Tuning a Helical Minibinder Against Flavodoxin

The starting design was a small helical binder of 85 residues, lying across the loops of a Bacillota flavodoxin.

Target sequence: MVEIVYWSGTGNTEAMASVIEKAVKDEGKEVECVCFENTDADSVAAHDVIIMGCPAMGAEVLEETVVQPFFDELKGKLSGKKVGLFGSYGWGTGEWMENWVAAVKEAGAVFIDPAVIVNGAPEDITDCTALGKAAAALA

Starting design: QFPDMKKLFPNYGPEELEELEKYFIEFLELTARILKKYRAGEEVTKEEVEEFLELVEIFKGGSPDVQMNLRYLERIIRRILARQQ

Folding the sequences together gives this model.
């Protein structure tokens, strides 16, 4: 089973999560898609294949009230897990995602390369679909 | 990196957009400062709240991404103020 967990502000990251979820289902794999607010680090860490989503906030940081504290707890539980990352941004160069990828790798996860980022709404769904397929293949 | 200001502020004229770039920099700096205070358990000042309220007014016509980030900063400020009570 693939675990997808996300936070969304304008709905763009939620839309990305939905495309990824559909791609996992289309590959015949079980998938759970949940907001960070509706789960906990132990529940997420029970899965071998995890995909996390968060938009770039402010000057390219993770969302600080939910996502960052969640990830701070989760990262000690990621060794050997297969982890993918995604999110949307309104401005910047992708620095929040580069930092997040680095932190996931440092935690000992097997990173599902590449991270998927979209400026604004995910009109081209190719990269989100590819992430879902890659995750399903590892599940 | 600064985005296309017209994309972020679609309902503003060229002269307004030039001035808006300075305010957008101030907004990013204020956001970073407030987030650092949030993480550190520190307080916000009246001056910082007033600066935020001014930016809300200046950015009234901003894109959905601008509006989401303003609401996000408001939520952070409100959480800081609540824990000071």
């Amino acid at each position: 089973m693939v675990e997808i967990v996300y936070w969304s502000g304008t709905g763009n990251t939620e839309a990305m999560a939905s495309v990824i979820e559909k791609a996992v289902k289309d590959e015949g794999k079980e998938v759970e898609c949940v907001c960070f607010e509706n789960t906990d680090a132990d529940s997420v860490a029970a899965h071998d294949v995890i995909i996390m989503g968060c938009p770039a906030m402010g000057a390219e940081v993770l969302e600080e009230t939910v996502v960052q504290p969640f990830f701070d707890e989760l990262k000690g539980k990621l060794s050997g897990k297969k982890v993918g990352l995604f999110g949307s941004y309104g401005w910047g160069t992708g620095e929040w995602m580069e930092n997040w990828v680095a932190a996931v790798k440092e935690a000992g996860a097997v990173f599902i390369d590449p991270a998927v980022i979209v400026n604004g709404a995910p009109e081209d769904i190719t990269d989100c679909t590819a992430l879902g397929k890659a995750a399903a293949a590892l599940a | 990196q600064f985005p296309d200001m017209k994309k972020l502020f679609p309902n503003y004229g060229p002269e307004e957009l030039e001035e808006l770039e300075k305010y957008f920099i101030e907004f990013l700096e204020l956001t970073a400062r407030i987030l650092k205070k949030y993480r550190a358990g520190e307080e916000v000042t009246k001056e910082e709240v007033e600066e935020f309220l001014e930016l809300v007014e200046i950015f009234k016509g901003g894109s959905p991404d601008v509006q989401m980030n303003l609401r996000y900063l408001e939520r952070i400020i409100r959480r800081i103020l609540a824990r000071q009570q």

The binder gathered Leu8 from helix 1, Phe24 and Leu28 from helix 2, and Asn69 from helix 4 around the target's Trp91. Further along helix 2, its Leu35, Tyr38 and Arg39 met the target's Glu64, the arginine through a salt bridge. On helix 4, its Met68 and Tyr72 lay against the target's Met57. All structures and binding changes here were predicted computationally, and none was observed in an experiment.

1. With P3E+R79A, the binder likely ranked alongside the starting design. The binder's Pro3 had grazed the target's Trp91, and its Arg79 had rested on the target's Thr65. Neither replacement made a lasting contact, which suggested that these peripheral touches mattered little. The start remained the best design so far.

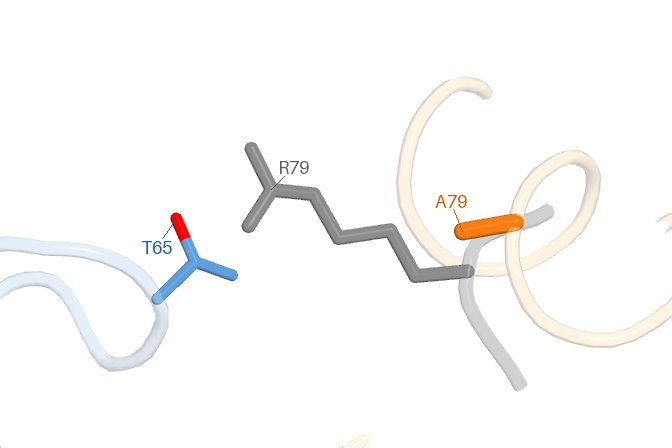
R79A beside the target's Thr65, with the old side chain gray, the new one orange and target residues blue. Each close-up shows one of several predicted models, with close polar atoms joined by dashes; only those that persist from model to model count as bonds in the text.

2. For L28F+Y38D+D65S, the predicted verdict was strongly detrimental. The original side chains had lain against the target's Trp91, Glu64 and Gly90, respectively, but the variant could not be placed reliably. A bulky ring at binder position 28 may have crowded the tryptophan, or an aspartate at 38 may have repelled the glutamate.

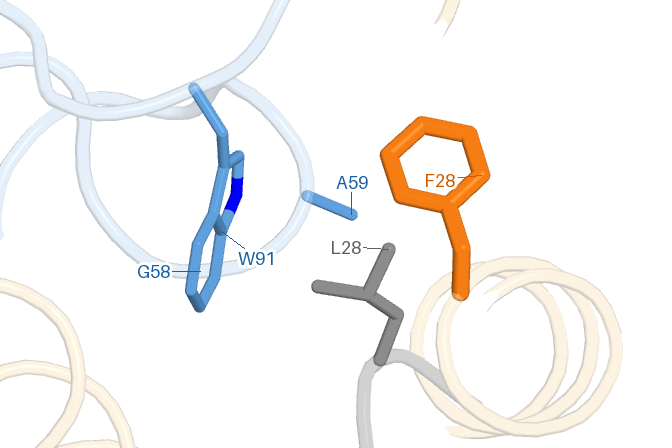
L28F with the target's Gly58, Ala59 and Trp91.

3. The modelled interface with V44I was about as good as that of the best design so far. Neither valine nor isoleucine reached the target from this binder loop. The binder's Tyr38 slipped off the target's Glu64 at no evident cost, and the mutation was not kept.

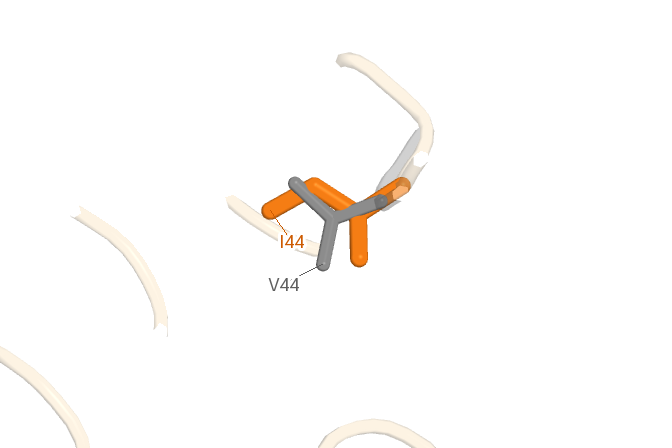
V44I, with no target residue near enough to draw.

4. In the presence of L28I+Y38Q+M68W, predicted binding appeared diminished. The binder's Leu28 and Tyr38 had met the target's Trp91 and Glu64, while its Met68 had fitted against the target's Gly9, Thr10 and Met57. No dependable pose emerged. A rigid indole may have suited that spot less well than flexible methionine, though any of the three mutations could have been responsible.

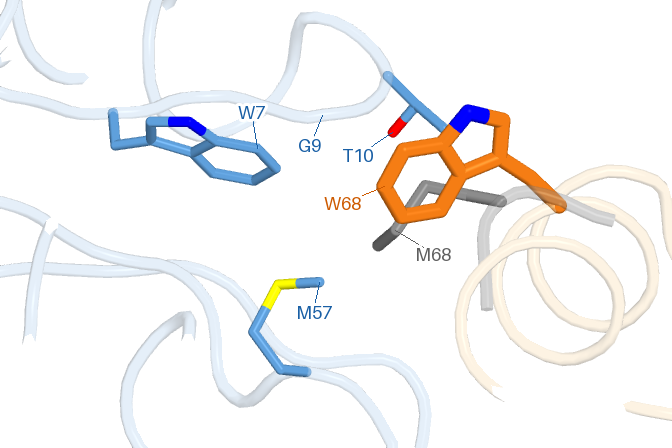
M68W with the target's Trp7, Gly9, Thr10 and Met57.

5. With F24M+D65K+M68L, the binder likely ranked far below the best design so far. These mutations replaced an aromatic partner of the target's Trp91, reversed the charge beside its Gly90, and put a branched side chain against its Thr10 and Met57. The binding arrangement became uncertain, so the loss could not be traced to any one change.

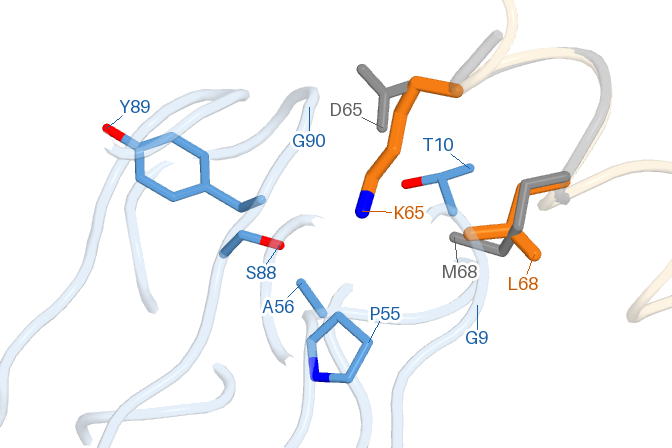
D65K+M68L with target residues including Gly9, Thr10, Tyr89 and Gly90.

6. For D4N+T31D, the predicted verdict was beneficial. Binder position 4 stayed clear of the target. Position 31, which had brushed the target's Gly58, now brushed its Ala59 too, and the binder's Tyr72 gained a hydrogen bond to the target's Glu63. A small resettling of the interface may have helped, though neither mutation was tried alone. Both were carried forward.

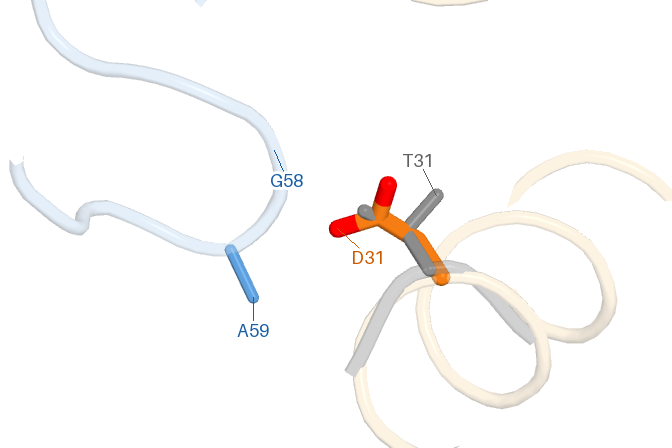
T31D with the target's Gly58 and Ala59.

7. The modelled interface with F24W was worse than that of the best design so far. The larger ring still met the target's Trp91, but the binder's Leu28 shifted from that tryptophan to the target's Gly58. The binder also lost Asp65's contact with the target's Gly90 and Tyr72's hydrogen bond to the target's Glu63. The extra bulk seemed to unsettle its neighbors.

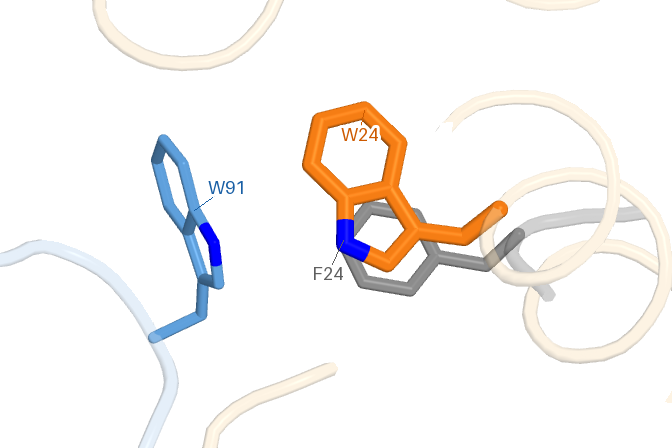
F24W with the target's Trp91.

8. In the presence of F59L, predicted binding appeared enhanced. Neither side chain at this helix 3 position made steady contact with the target, and the binder's Asp65 actually lost its packing against the target's Gly90. The contacts did not explain the gain, although a change in how the binder's helices fitted together was possible. F59L was kept.

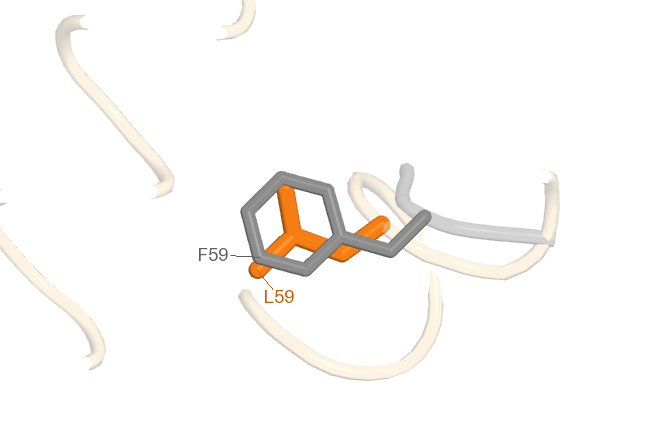
F59L, with no target residue close enough to show.

9. With L8F, the binder likely ranked far below the best design so far. Leucine had touched the target's Trp91; phenylalanine reached its Gly90 as well, and the binder's Val66 also came against the tryptophan. More contact therefore did not mean a better design. Perhaps the ring strained a snug cluster, but the contacts alone did not show why.

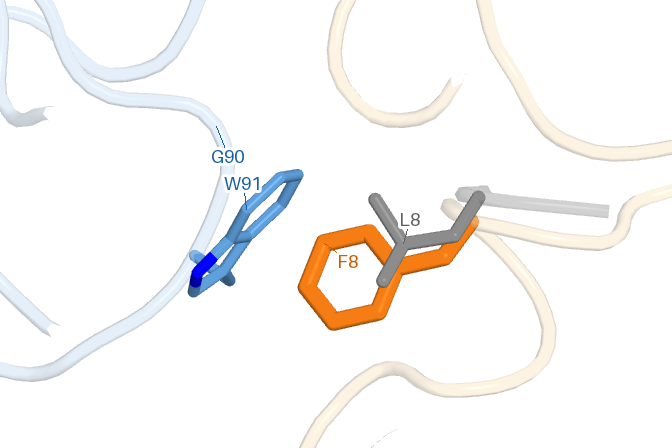
L8F with the target's Gly90 and Trp91.

10. For R39F, the predicted verdict was strongly detrimental. The binder's Arg39 had lain along the target's Glu64 and formed a salt bridge with it. Phenylalanine offered no charge to pair with that carboxylate, and the variant had no trustworthy pose. As this was a lone mutation, it pointed to the salt bridge as a probable anchor.

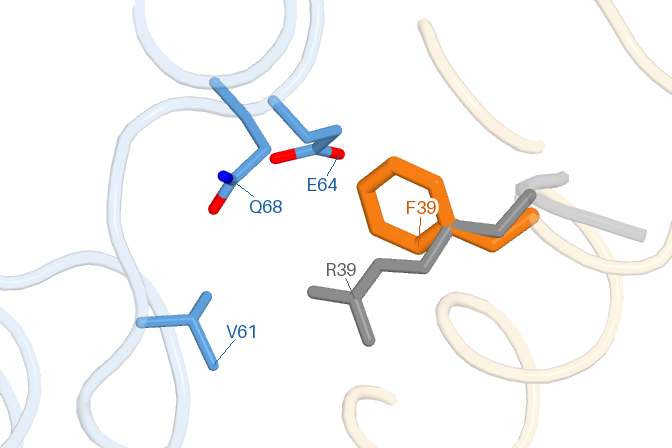
R39F with the target's Val61, Glu64 and Gln68.

11. The modelled interface with Y72W was better than that of the best design so far. Tyrosine had packed against the target's Met57 and Glu63, hydrogen bonding to Glu63 and, by this stage, to the backbone of the target's Thr65. Tryptophan gave up the backbone bond, kept the rest and also covered the target's Glu64. Its broader ring, still able to donate a hydrogen bond, plausibly fitted this loop better. Y72W was carried forward.

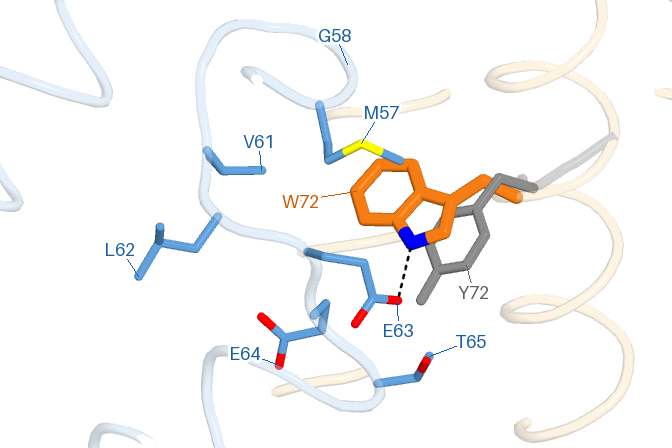
Y72W with target residues including Met57, Glu63, Glu64 and Thr65.

12. In the presence of E54R, predicted binding appeared unaffected. This helix 3 position of the binder lay away from the target before and after. Although the target was acidic overall, a positive charge so far from it brought no evident benefit, and Glu54 stayed.

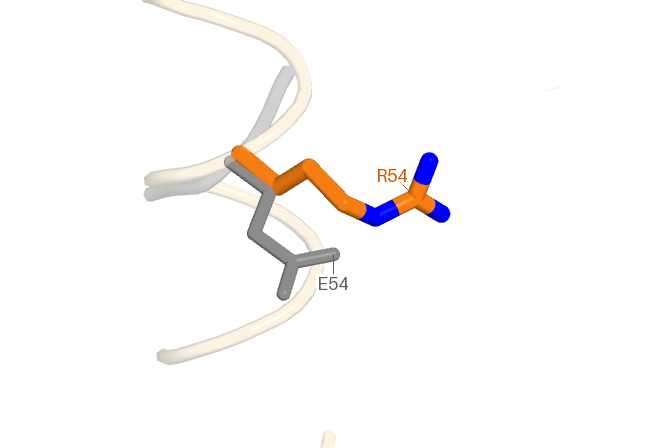
E54R, with no target residue within drawing range.

13. With D65N, the binder likely ranked alongside the best design so far. The binder's Asp65 had by now been hydrogen bonding to the target's Thr10, whereas asparagine leaned on the target's Trp91. The exchange looked even, implying that the negative charge was dispensable. The mutation was not adopted.

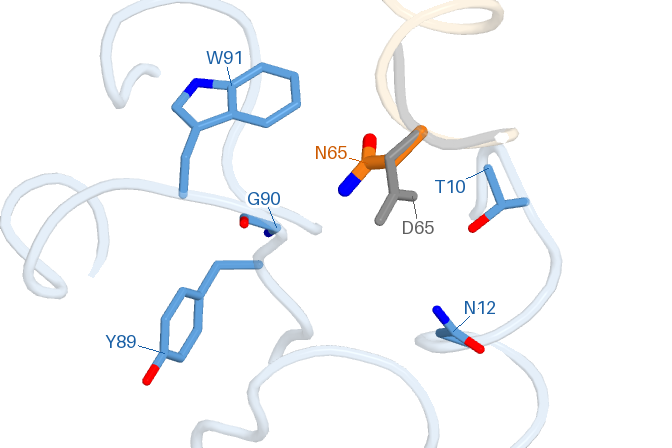
D65N with target residues including Thr10, Gly90 and Trp91.

14. For V66Y+N69V+W72K, the predicted verdict was strongly detrimental. The binder's Val66 had only skimmed the target's Trp91, but its Asn69 had packed there and hydrogen bonded to the backbone of the target's Gly58. Valine's side chain could not make that bond, and lysine lacked the broad face of the binder's Trp72. No convincing pose was found, and the three effects could not be separated.

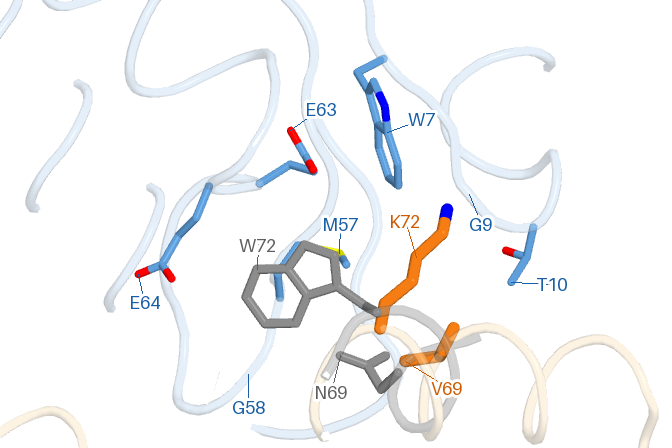
N69V+W72K with target residues including Met57, Gly58, Glu63 and Glu64.

15. The modelled interface with P3K+L35I+D65R was better than that of the best design so far. Binder position 3 stayed out of contact, and Ile35 held the target's Glu64 while releasing its Val61. The binder's Arg65 traded the hydrogen bond to the target's Thr10 for one to its Ser88, and stretched along the target loop from Ser88 through Trp91. That long reach was the likeliest source of the gain, though it was not isolated. All three mutations were kept.

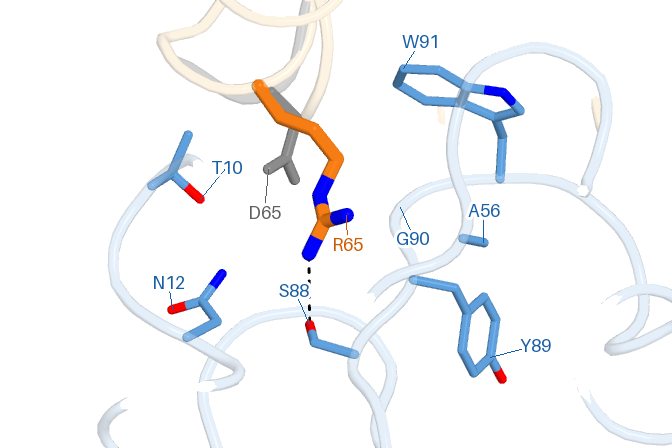
D65R with target residues including Thr10, Ser88, Tyr89, Gly90 and Trp91.

16. In the presence of P64L, predicted binding appeared unaffected. Proline and leucine at this helix 4 position of the binder each only grazed the target's Thr10. The larger hydrophobic side chain apparently found nothing more to cover, so the proline remained.

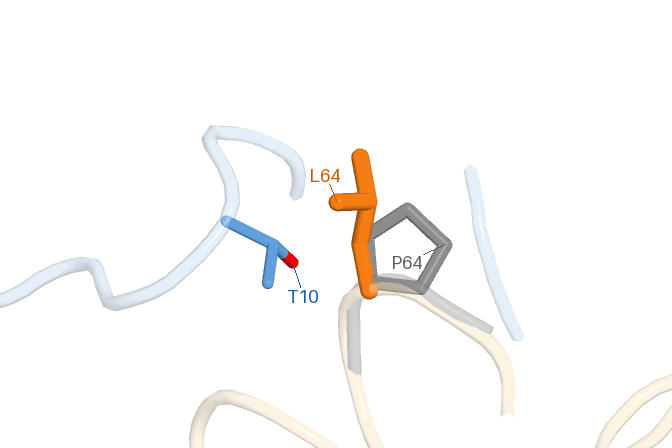
P64L with the target's Thr10.

17. With F24V, the binder likely ranked far below the best design so far. The binder's Phe24 had pressed against the target's Trp91, and the short valine no longer reached it. Since tryptophan had also fared worse here, this position seemed to need a ring of about phenylalanine's size.

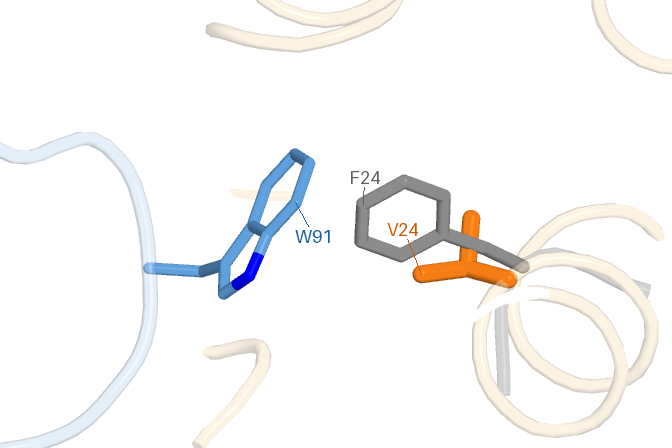
F24V with the target's Trp91.

18. For D31R, the predicted verdict was strongly detrimental. The binder's Asp31 had only lightly touched the target's Gly58 and Ala59, yet with arginine the complex could not be modelled with confidence. Threonine and aspartate, both short, had been accommodated, so there may have been too little room for a long side chain.

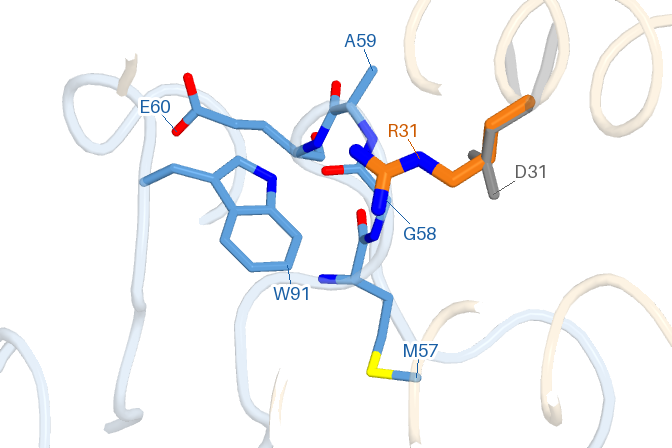
D31R laid onto the earlier design's pose, with target residues including Gly58, Ala59, Glu60 and Trp91.

19. The modelled interface with L28N+N69H was far worse than that of the best design so far. The binder's Leu28 had packed against the target's Gly58 and Trp91, whereas asparagine made only a hydrogen bond to the tryptophan. The binder's His69 kept its predecessor's contacts and added the target's Met57, while binder residues Asp31 and Trp72 settled onto the target's Gly58. Losing the leucine's nonpolar packing was a plausible cause, but crowding by histidine could not be excluded.

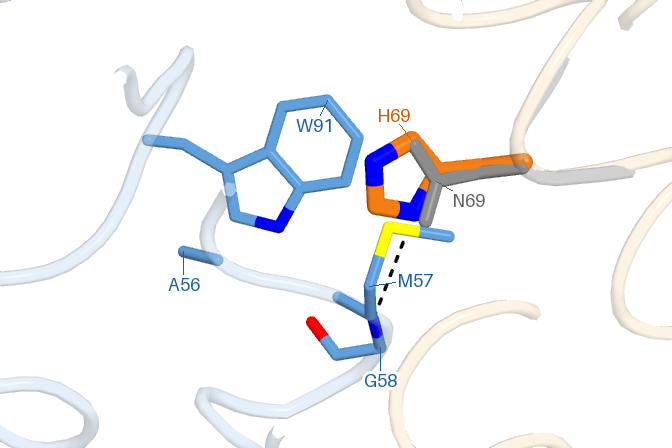
N69H with the target's Ala56, Met57, Gly58 and Trp91.

The best design overall came from variant 15 and carried P3K+D4N+T31D+L35I+F59L+D65R+Y72W. It was predicted to bind far better than the start, with a confidently modelled interface.

Final design: QFKNMKKLFPNYGPEELEELEKYFIEFLELDARIIKKYRAGEEVTKEEVEEFLELVEILKGGSPRVQMNLRWLERIIRRILARQQ

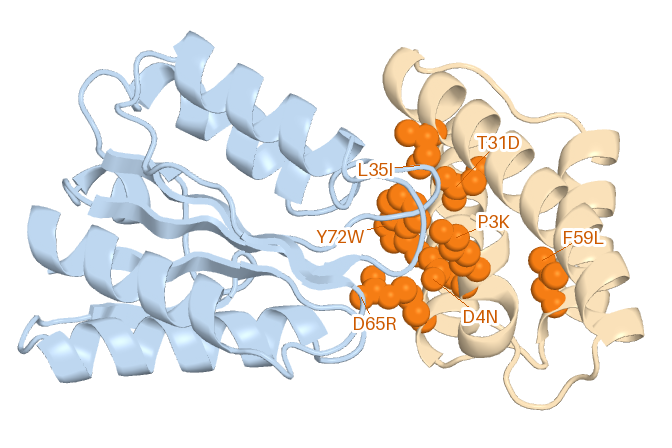
The whole final complex, with the target pale blue, the binder pale orange and side chains that differ from the start as orange spheres.

So what did this target want? The predictions favored a closely fitted nonpolar cradle for its Trp91, built from the binder's Leu8, Phe24 and Leu28, with the binder's Asn69 alongside to hydrogen bond to the backbone of the target's Gly58. They favored a positive charge at binder position 39 to pair with the target's Glu64, and a broad, hydrogen-bonding tryptophan at 72 over the target's Met57, Glu63 and Glu64. The binder's Arg65, lying along the target loop from Ser88 to Trp91, and its flexible Met68, beside the target's Thr10 and Met57, also belonged to the preferred design, though the evidence for each came from combined mutations. Leucine at binder position 59 was preferred without touching the target.

The predictions argued against enlarging binder positions 8 or 24, shrinking 24, putting a long side chain at 31, or giving up the salt bridge at 39. Throughout, they favored side chains that fitted the available space over ones that merely added contacts.